# Mutating a minibinder against a Xaviernesmea oryzae peptidase

The target is a peptidase from Xaviernesmea oryzae.

Target sequence: MLSLSVPVTALASEREAVKTYAIAGRTGAELYASIGERGPMIGKGRRVIAHTGFRLTWKRDYQQDGKACRLASAEPTLTITYTLPKPAERLTGSLARSWTSFIDGVRRHELEHGRFIREMVAEISQASIGLSAPDDPGCRLVRQMLNTRLKEISGRNGQRHSAYDRAELTEGGNVHQLILALVNGP

Starting binder sequence: MEKEKLTIKGPFPPLFEEKEVEAEKIDENTYLYVEPYEKKIYRIYILVDDEGNLLFLEYSEKEIEE

Backbone model:
């Protein structure tokens, strides 16, 4: 019997968590209205059905060699948190089936945001490789070079999230269809 | 040099619990907070976007020589 081992350290740098918020309703329309009353708030007063957030921290080691500086290592720690609605009371019958279809679709949508975040972290990691400056006492220039790249990568990632949500929530989009099915169902 | 109170949390010893720190603005989008902890000095850089929202933390550690 052959066994494959995967290094555990890769799992220690990334965590996922799920949080829920309670909603109430005896119909799909009532459950959706409750989402509109209790859903997470983002930005300046926008209430959403679900949310994907993250916390990202980098352990970086800058190495000074004479006047030169280089980024010797950069280790990310990523926590992704998914916030999803959950009925406070058990649902039964056709409503339970309708809700299951809805929440499974919402979860899949949020997981795609999680994928974008992981891809952003990989892109930042790649952008960190080989950064150096030959006249950089205190490593100020290398840090500025890296931060400029990080702002660009983070900005592009933000647009990716926005474009995805726009596509999913407009007519014919997957989330739009999930909402219609819930509200028009039992 | 500007100083600002920021609330931060990280996955490393001086910040396992969220806390408010007084950080010095060292660049347009970067604050620095320095904390000695046990036998190490932690230099924690706080990167914010143009609106002041936290983007991420960066930290490094250096042993304190006896």
């Amino acid at each position: 019997m052959l066994s494959l081992s995967v290094p555990v350290t890769a799992l220690a740098s990334e965590r996922e968590a799920v949080k829920t918020y309670a909603i109430a309703g005896r119909t799909g329309a009532e459950l959706y209205a409750s989402i509109g009353e209790r859903g997470p708030m983002i930005g300046k007063g926008r209430r959403v059905i679900a949310h994907t957030g993250f916390r990202l921290t980098w352990k970086r080691d800058y190495q000074q060699d004479g006047k030169a500086c280089r980024l010797a290592s950069a280790e990310p720690t990523l926590t992704i948190t998914y916030t999803l609605p959950k009925p406070a009371e058990r649902l039964t019958g056709s409503l339970a089936r309708s809700w299951t279809s809805f929440i499974d679709g919402v979860r899949r949508h949020e997981l795609e945001h999680g994928r974008f975040i992981r891809e952003m972290v990989a892109e930042i990691s790649q952008a960190s490789i080989g950064l150096s400056a030959p006249d950089d006492p205190g490593c100020r220039l290398v840090r500025q070079m890296l931060n400029t790249r990080l702002k660009e990568i983070s900005g592009r990632n933000g647009q990716r999230h926005s474009a995805y949500d726009r596509a999913e929530l407009t007519e014919g989009g997957n989330v739009h269809q999930l909402i219609l099915a819930l509200v028009n169902g039992p | 040099m500007e100083k600002e109170k920021l609330t931060i949390k990280g996955p490393f010893p001086p910040l396992f619990e969220e806390k408010e720190v007084e950080a010095e603005k060292i660049d347009e989008n970067t604050y620095l907070y320095v904390e000695p902890y046990e036998k190490k000095i932690y230099r924690i850089y706080i990167l914010v976007d143009d609106e002041g929202n936290l983007l991420f933390l960066e930290y490094s550690e250096k042993e304190i020589e006896e």

All structures and binding outcomes here are computed predictions, not measurements.

## 1. P11Y and L47F

The binder mutations P11Y, in a loop, and L47F, in strand 4, together leave predicted affinity about unchanged. Y11 trades target T57 for R55 and a hydrogen bond to T79. F47 rests against target N147 and L150, where leucine only grazes N147. The new contacts bring no net gain, so the starting design remains the running best.

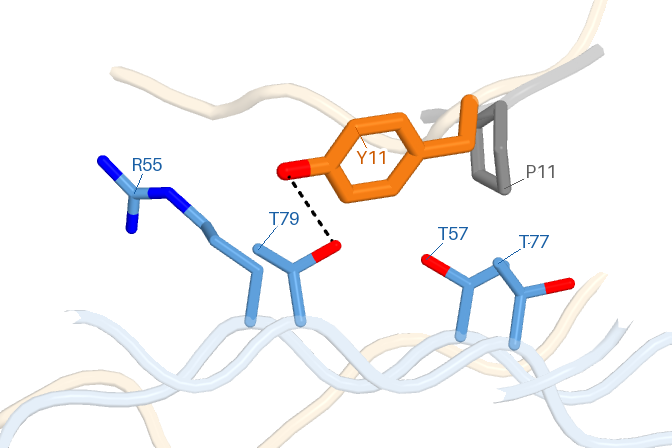
P11Y near target R55, T57, T77 and T79, with the old side chain gray, the new one orange and target residues blue. Dashes in these pictures mark polar contacts in a single prediction; some don't hold up in repeat predictions, and the text doesn't count them.

## 2. I26P and Y59N

Combining I26P in strand 2 with Y59N in strand 5 is predicted to be severely damaging, and no reliable complex emerges. I26 has no stable target contact, whereas Y59 lies against target T57, W58 and K59 and forms backbone hydrogen bonds with W58 and R60. Proline may disrupt its strand, asparagine may sacrifice packing, or both.

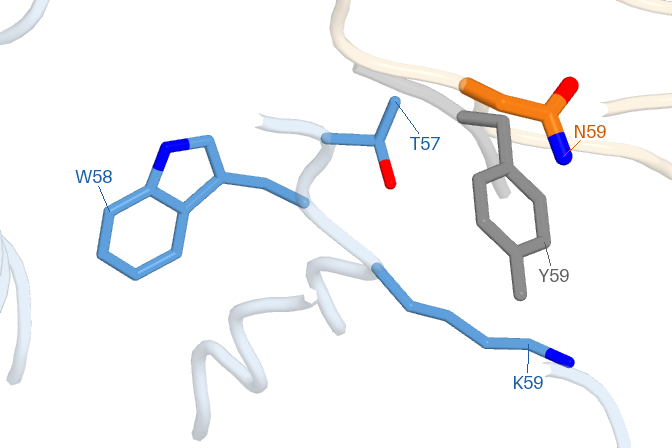
Y59N beside target T57, W58 and K59.

## 3. E28D and L47F

With the loop mutation E28D alongside L47F, predicted affinity is higher, and this mutant becomes the running best. F47 meets target N147 more fully than leucine does, although binder Y45 loses its hydrogen bond to target R143. Neither acid at position 28 holds a lasting contact. Better packing may help, but neither mutation can be credited alone.

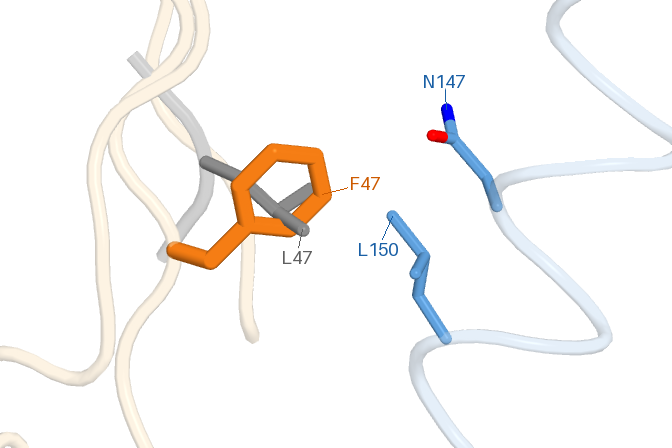
L47F beside target N147 and L150.

## 4. Y59Q

Y59Q comes out far behind in the prediction. The mutant cannot be placed on the target with confidence. Glutamine has the same backbone groups for strand pairing, so the likely loss is the broad aromatic surface that tyrosine lays along target T57, W58 and K59.

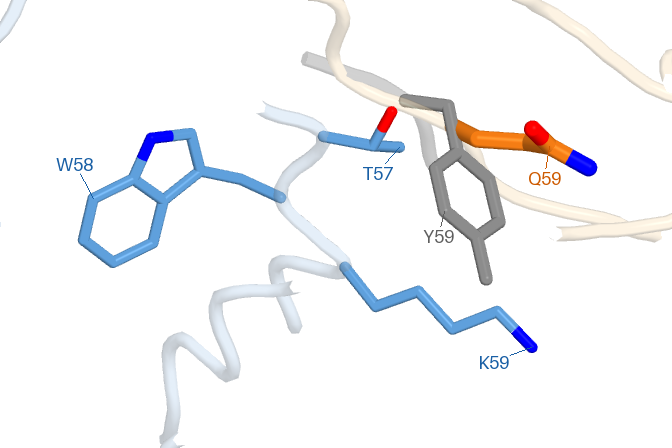
Y59Q with target T57, W58 and K59.

## 5. E58H

E58H, in strand 5, is predicted to be advantageous and joins the running best. Glutamate forms salt bridges with target R60 and R143 and a hydrogen bond with Y62. Histidine gives these up and nestles against target W58, R60 and L150, while binder F47 shifts from target N147 to L150 and K151. A compact ring apparently suits this partly hydrophobic site better than a negative charge does.

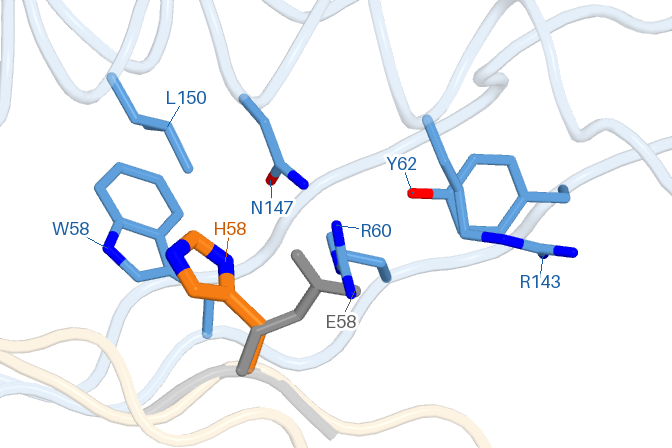
E58H among target W58, R60, Y62, R143, N147 and L150.

## 6. D50E

The loop mutation D50E comes out ahead in the prediction and is carried forward. Aspartate brushes target K151, while glutamate has no persistent contact. Elsewhere, binder D28 gains a salt bridge to target K151, and binder R43 and Y45 meet target R143 and N147, respectively. Any benefit seems indirect, since the contacts of position 50 do not explain it.

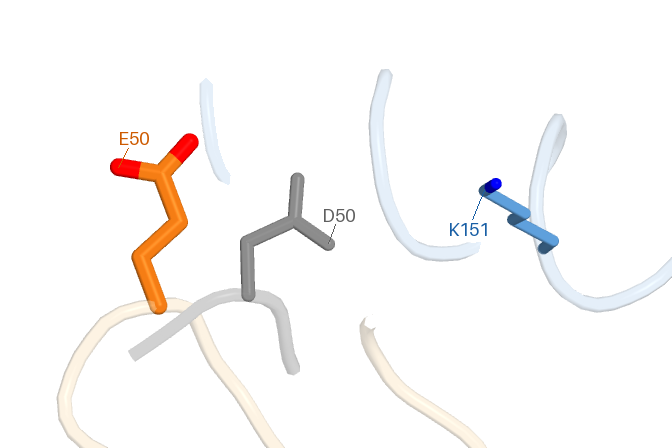
D50E near target K151.

## 7. S60Y

Predicted affinity is far lower with S60Y, in strand 5, and no convincing binding arrangement is found. Serine fits against target R60 and Y62 and hydrogen-bonds to R143. Tyrosine also has a hydroxyl, but carries it on a ring that is probably too large for this space.

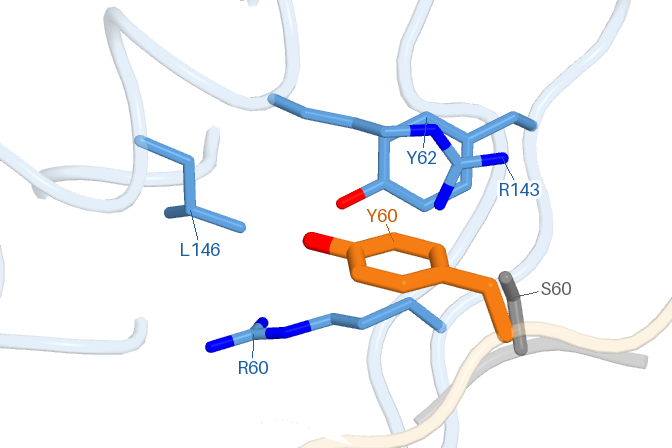
S60Y laid onto the earlier design's pose, with target R60, Y62, R143 and L146.

## 8. T30V

T30V, in strand 3, raises predicted affinity and enters the running best. Threonine makes no sustained target contact, valine only skims target K151, and the salt bridge from binder D28 to that lysine disappears. These contacts do not explain the gain. Replacing a hydroxyl with a methyl might improve the binder's own packing.

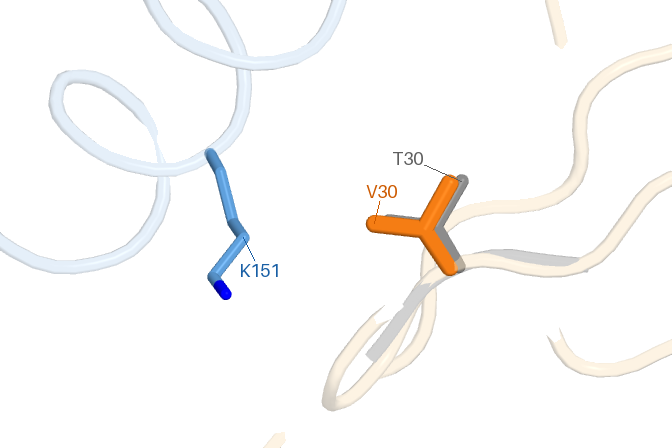
T30V near target K151.

## 9. P11Y and E50D

Pairing P11Y with the reversion E50D is predicted to be tolerated, without improving the running best. Y11 leaves proline's partners, target T57 and T77, for R55, and binder F12 and Y59 also lose touch with target T57. Position 50 has no regular contact either way, and the result suggests that glutamate's earlier advantage depends on context.

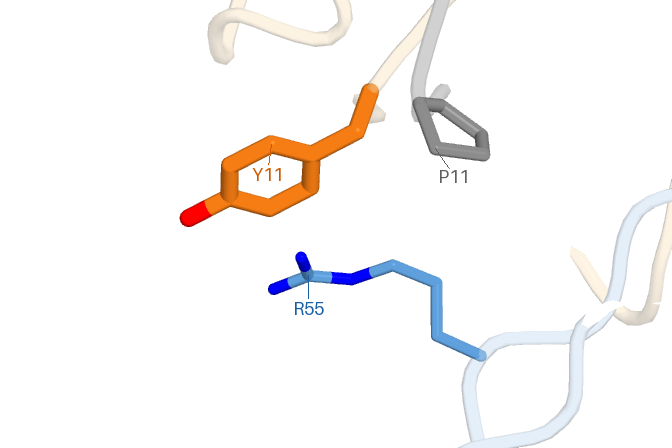
P11Y near target R55, with the old binder laid onto the new pose.

## 10. F47Y

F47Y is predicted to be strongly damaging. Phenylalanine sits against N147, L150 and K151 on a target helix. Tyrosine hydrogen-bonds to N147 but keeps only the packing with L150. Meanwhile, binder H58 loses its own hydrogen bond to target N147 and its contact with L146. The added hydroxyl may compete with the histidine and unsettle the surrounding fit.

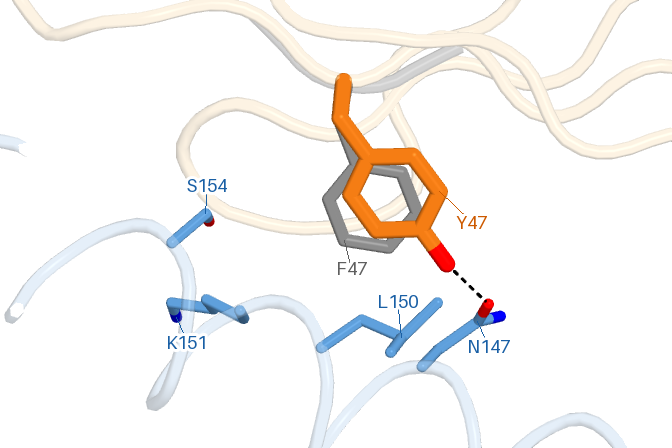
F47Y beside target N147, L150, K151 and S154.

## 11. L57Q

The strand 5 mutant L57Q comes out behind in the prediction. Its backbone hydrogen bonds to target L56 and W58 persist, and glutamine adds a hydrogen bond to T57. The contacts offer no clear cause, though the new bond may not repay the cost of stripping water from an amide.

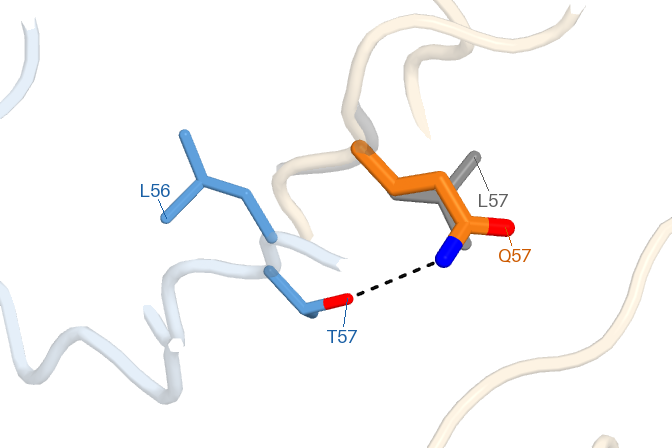
L57Q beside target L56 and T57.

## 12. E66Q

E66Q, at the binder's C terminus, has essentially no effect on predicted affinity and is not retained. Neither residue consistently touches the target, so this charge probably matters little.

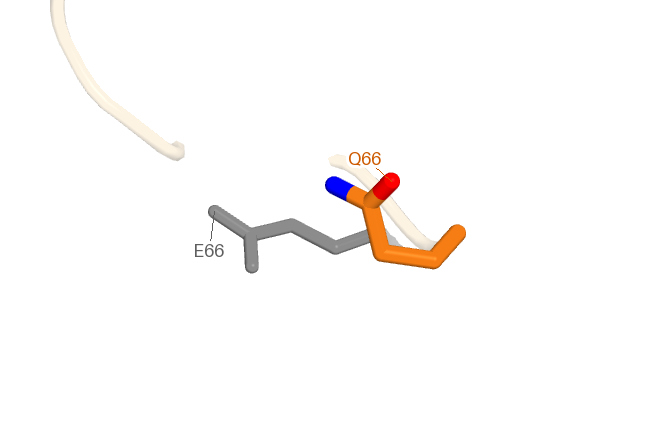
E66Q, with no target residue close enough to draw.

## 13. Y59N

On its own, Y59N gives much lower predicted affinity and no dependable complex. The damage therefore does not require I26P, its partner in mutant 2. As with glutamine, a smaller polar side chain seems unable to replace the ring spanning target T57, W58 and K59.

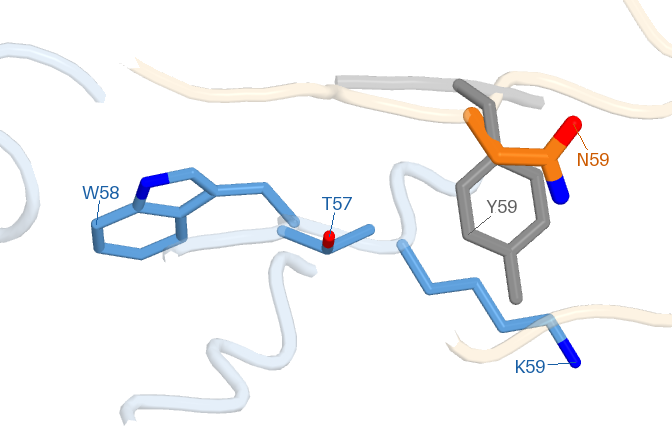
Y59N laid onto the earlier design's pose, with target T57, W58 and K59.

## 14. P11Y

P11Y alone comes out level in the prediction, so the running best stands. Tyrosine again exchanges target T57 and T77 for R55, and binder L57 replaces F12 and Y59 against target T57. The larger residue appears to redistribute contacts without improving them.

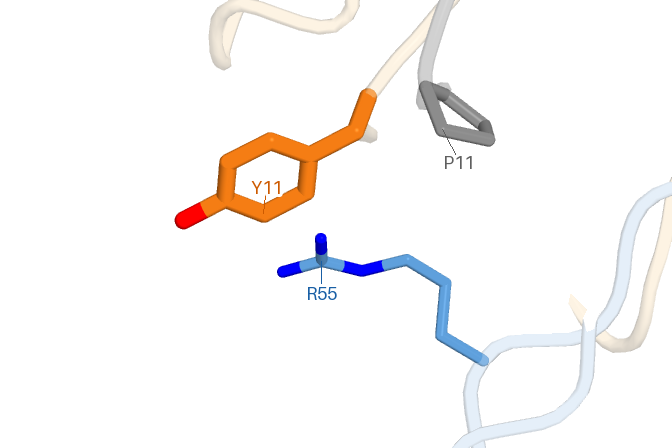
P11Y and target R55, with the old binder overlaid on the new pose.

## 15. E61A

E61A, in strand 5, is predicted to be tolerated but is not carried forward. Alanine loses glutamate's packing and salt bridge with target K59. That ion pair may contribute little, as is common where water competes for the charges.

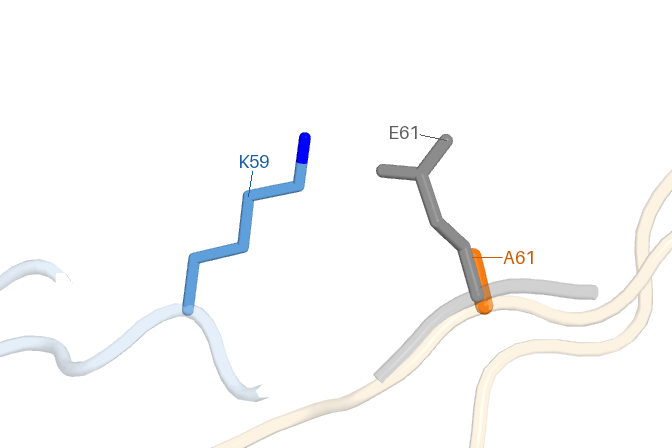
E61A beside target K59.

## 16. L55K

With L55K, in strand 5, predicted affinity falls sharply and the binder's placement becomes uncertain. Leucine makes only light contact with target F54, L56 and S154. These surroundings are largely nonpolar, however, and partly burying a charged lysine there is plausibly costly.

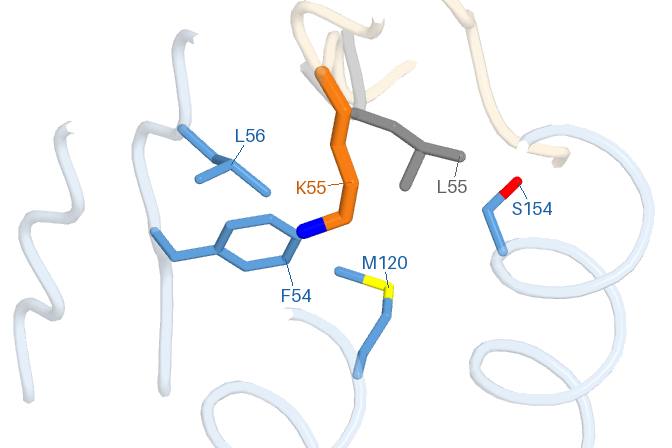
L55K laid onto the earlier design's pose, with target F54, L56, M120 and S154.

## 17. D28Q and V30W

Together, D28Q and V30W come out far behind in the prediction, with no trustworthy bound structure. D28 and V30 each lie just within reach of target K151. Tryptophan may crowd this edge of the interface, or removing a negative charge near the lysine may hurt. This mutant cannot separate the effects.

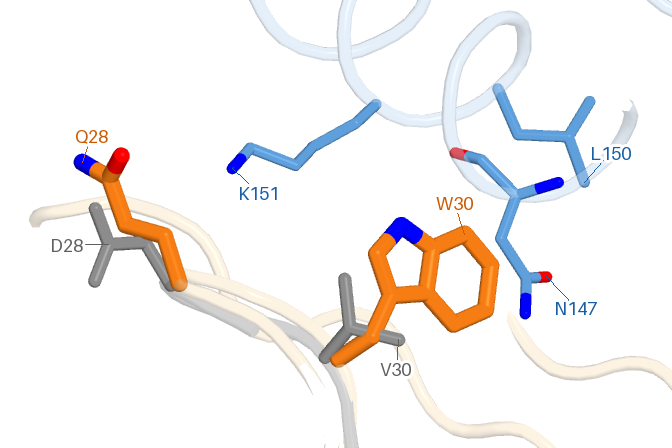
V30W and D28Q laid onto the earlier design's pose, with target N147, L150 and K151.

## 18. F56Y

F56Y, in strand 5, is predicted to be damaging. Phenylalanine lodges among target L56, I124, L150 and S154. Tyrosine keeps the hydrophobic contacts and adds hydrogen bonds to target S154 and the backbone of L150. These probably fail to compensate for fitting a polar hydroxyl into a mostly nonpolar pocket.

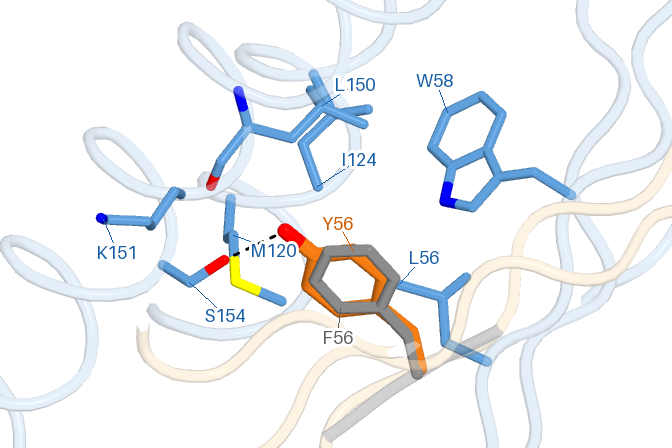
F56Y among target L56, W58, M120, I124, L150, K151 and S154.

## The best design and what the target favors

The best design is mutant 8, which carries E28D, T30V, L47F, D50E and E58H. Its predicted affinity is far higher than that of the starting design, and its interface is modelled with confidence.

Final binder sequence: MEKEKLTIKGPFPPLFEEKEVEAEKIDDNVYLYVEPYEKKIYRIYIFVDEEGNLLFLHYSEKEIEE

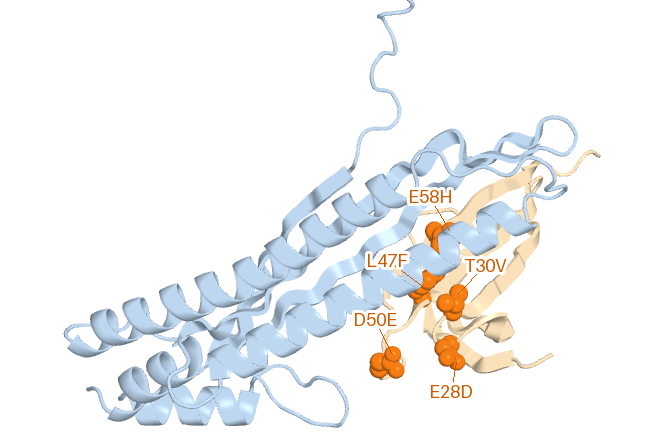
The final complex, with the target pale blue, the binder pale orange and side chains that differ from the start as orange spheres.

The predictions favor a binder strand that pairs with the target's strand, joining the backbones of binder L57 and Y59 to target L56, W58 and R60. Side chains matter even here: leucine is preferred to glutamine at binder position 57, and tyrosine is strongly preferred to either amide at 59.

Around target L150, the predictions favor rings: phenylalanine over tyrosine at binder positions 47 and 56, and histidine over glutamate at 58. Binder position 55 does better with nonpolar leucine than with lysine, and 60 with small serine than with tyrosine. Valine is favored at binder position 30 for less evident reasons, while 11, 61 and 66 tolerate the mutations tried.

Overall, the predictions favor close packing over extra polar links. They argue against a positive charge at binder position 55, bulk at 60, loss of the ring at 59, and added hydroxyls at 47 or 56, even when those hydroxyls find hydrogen bond partners.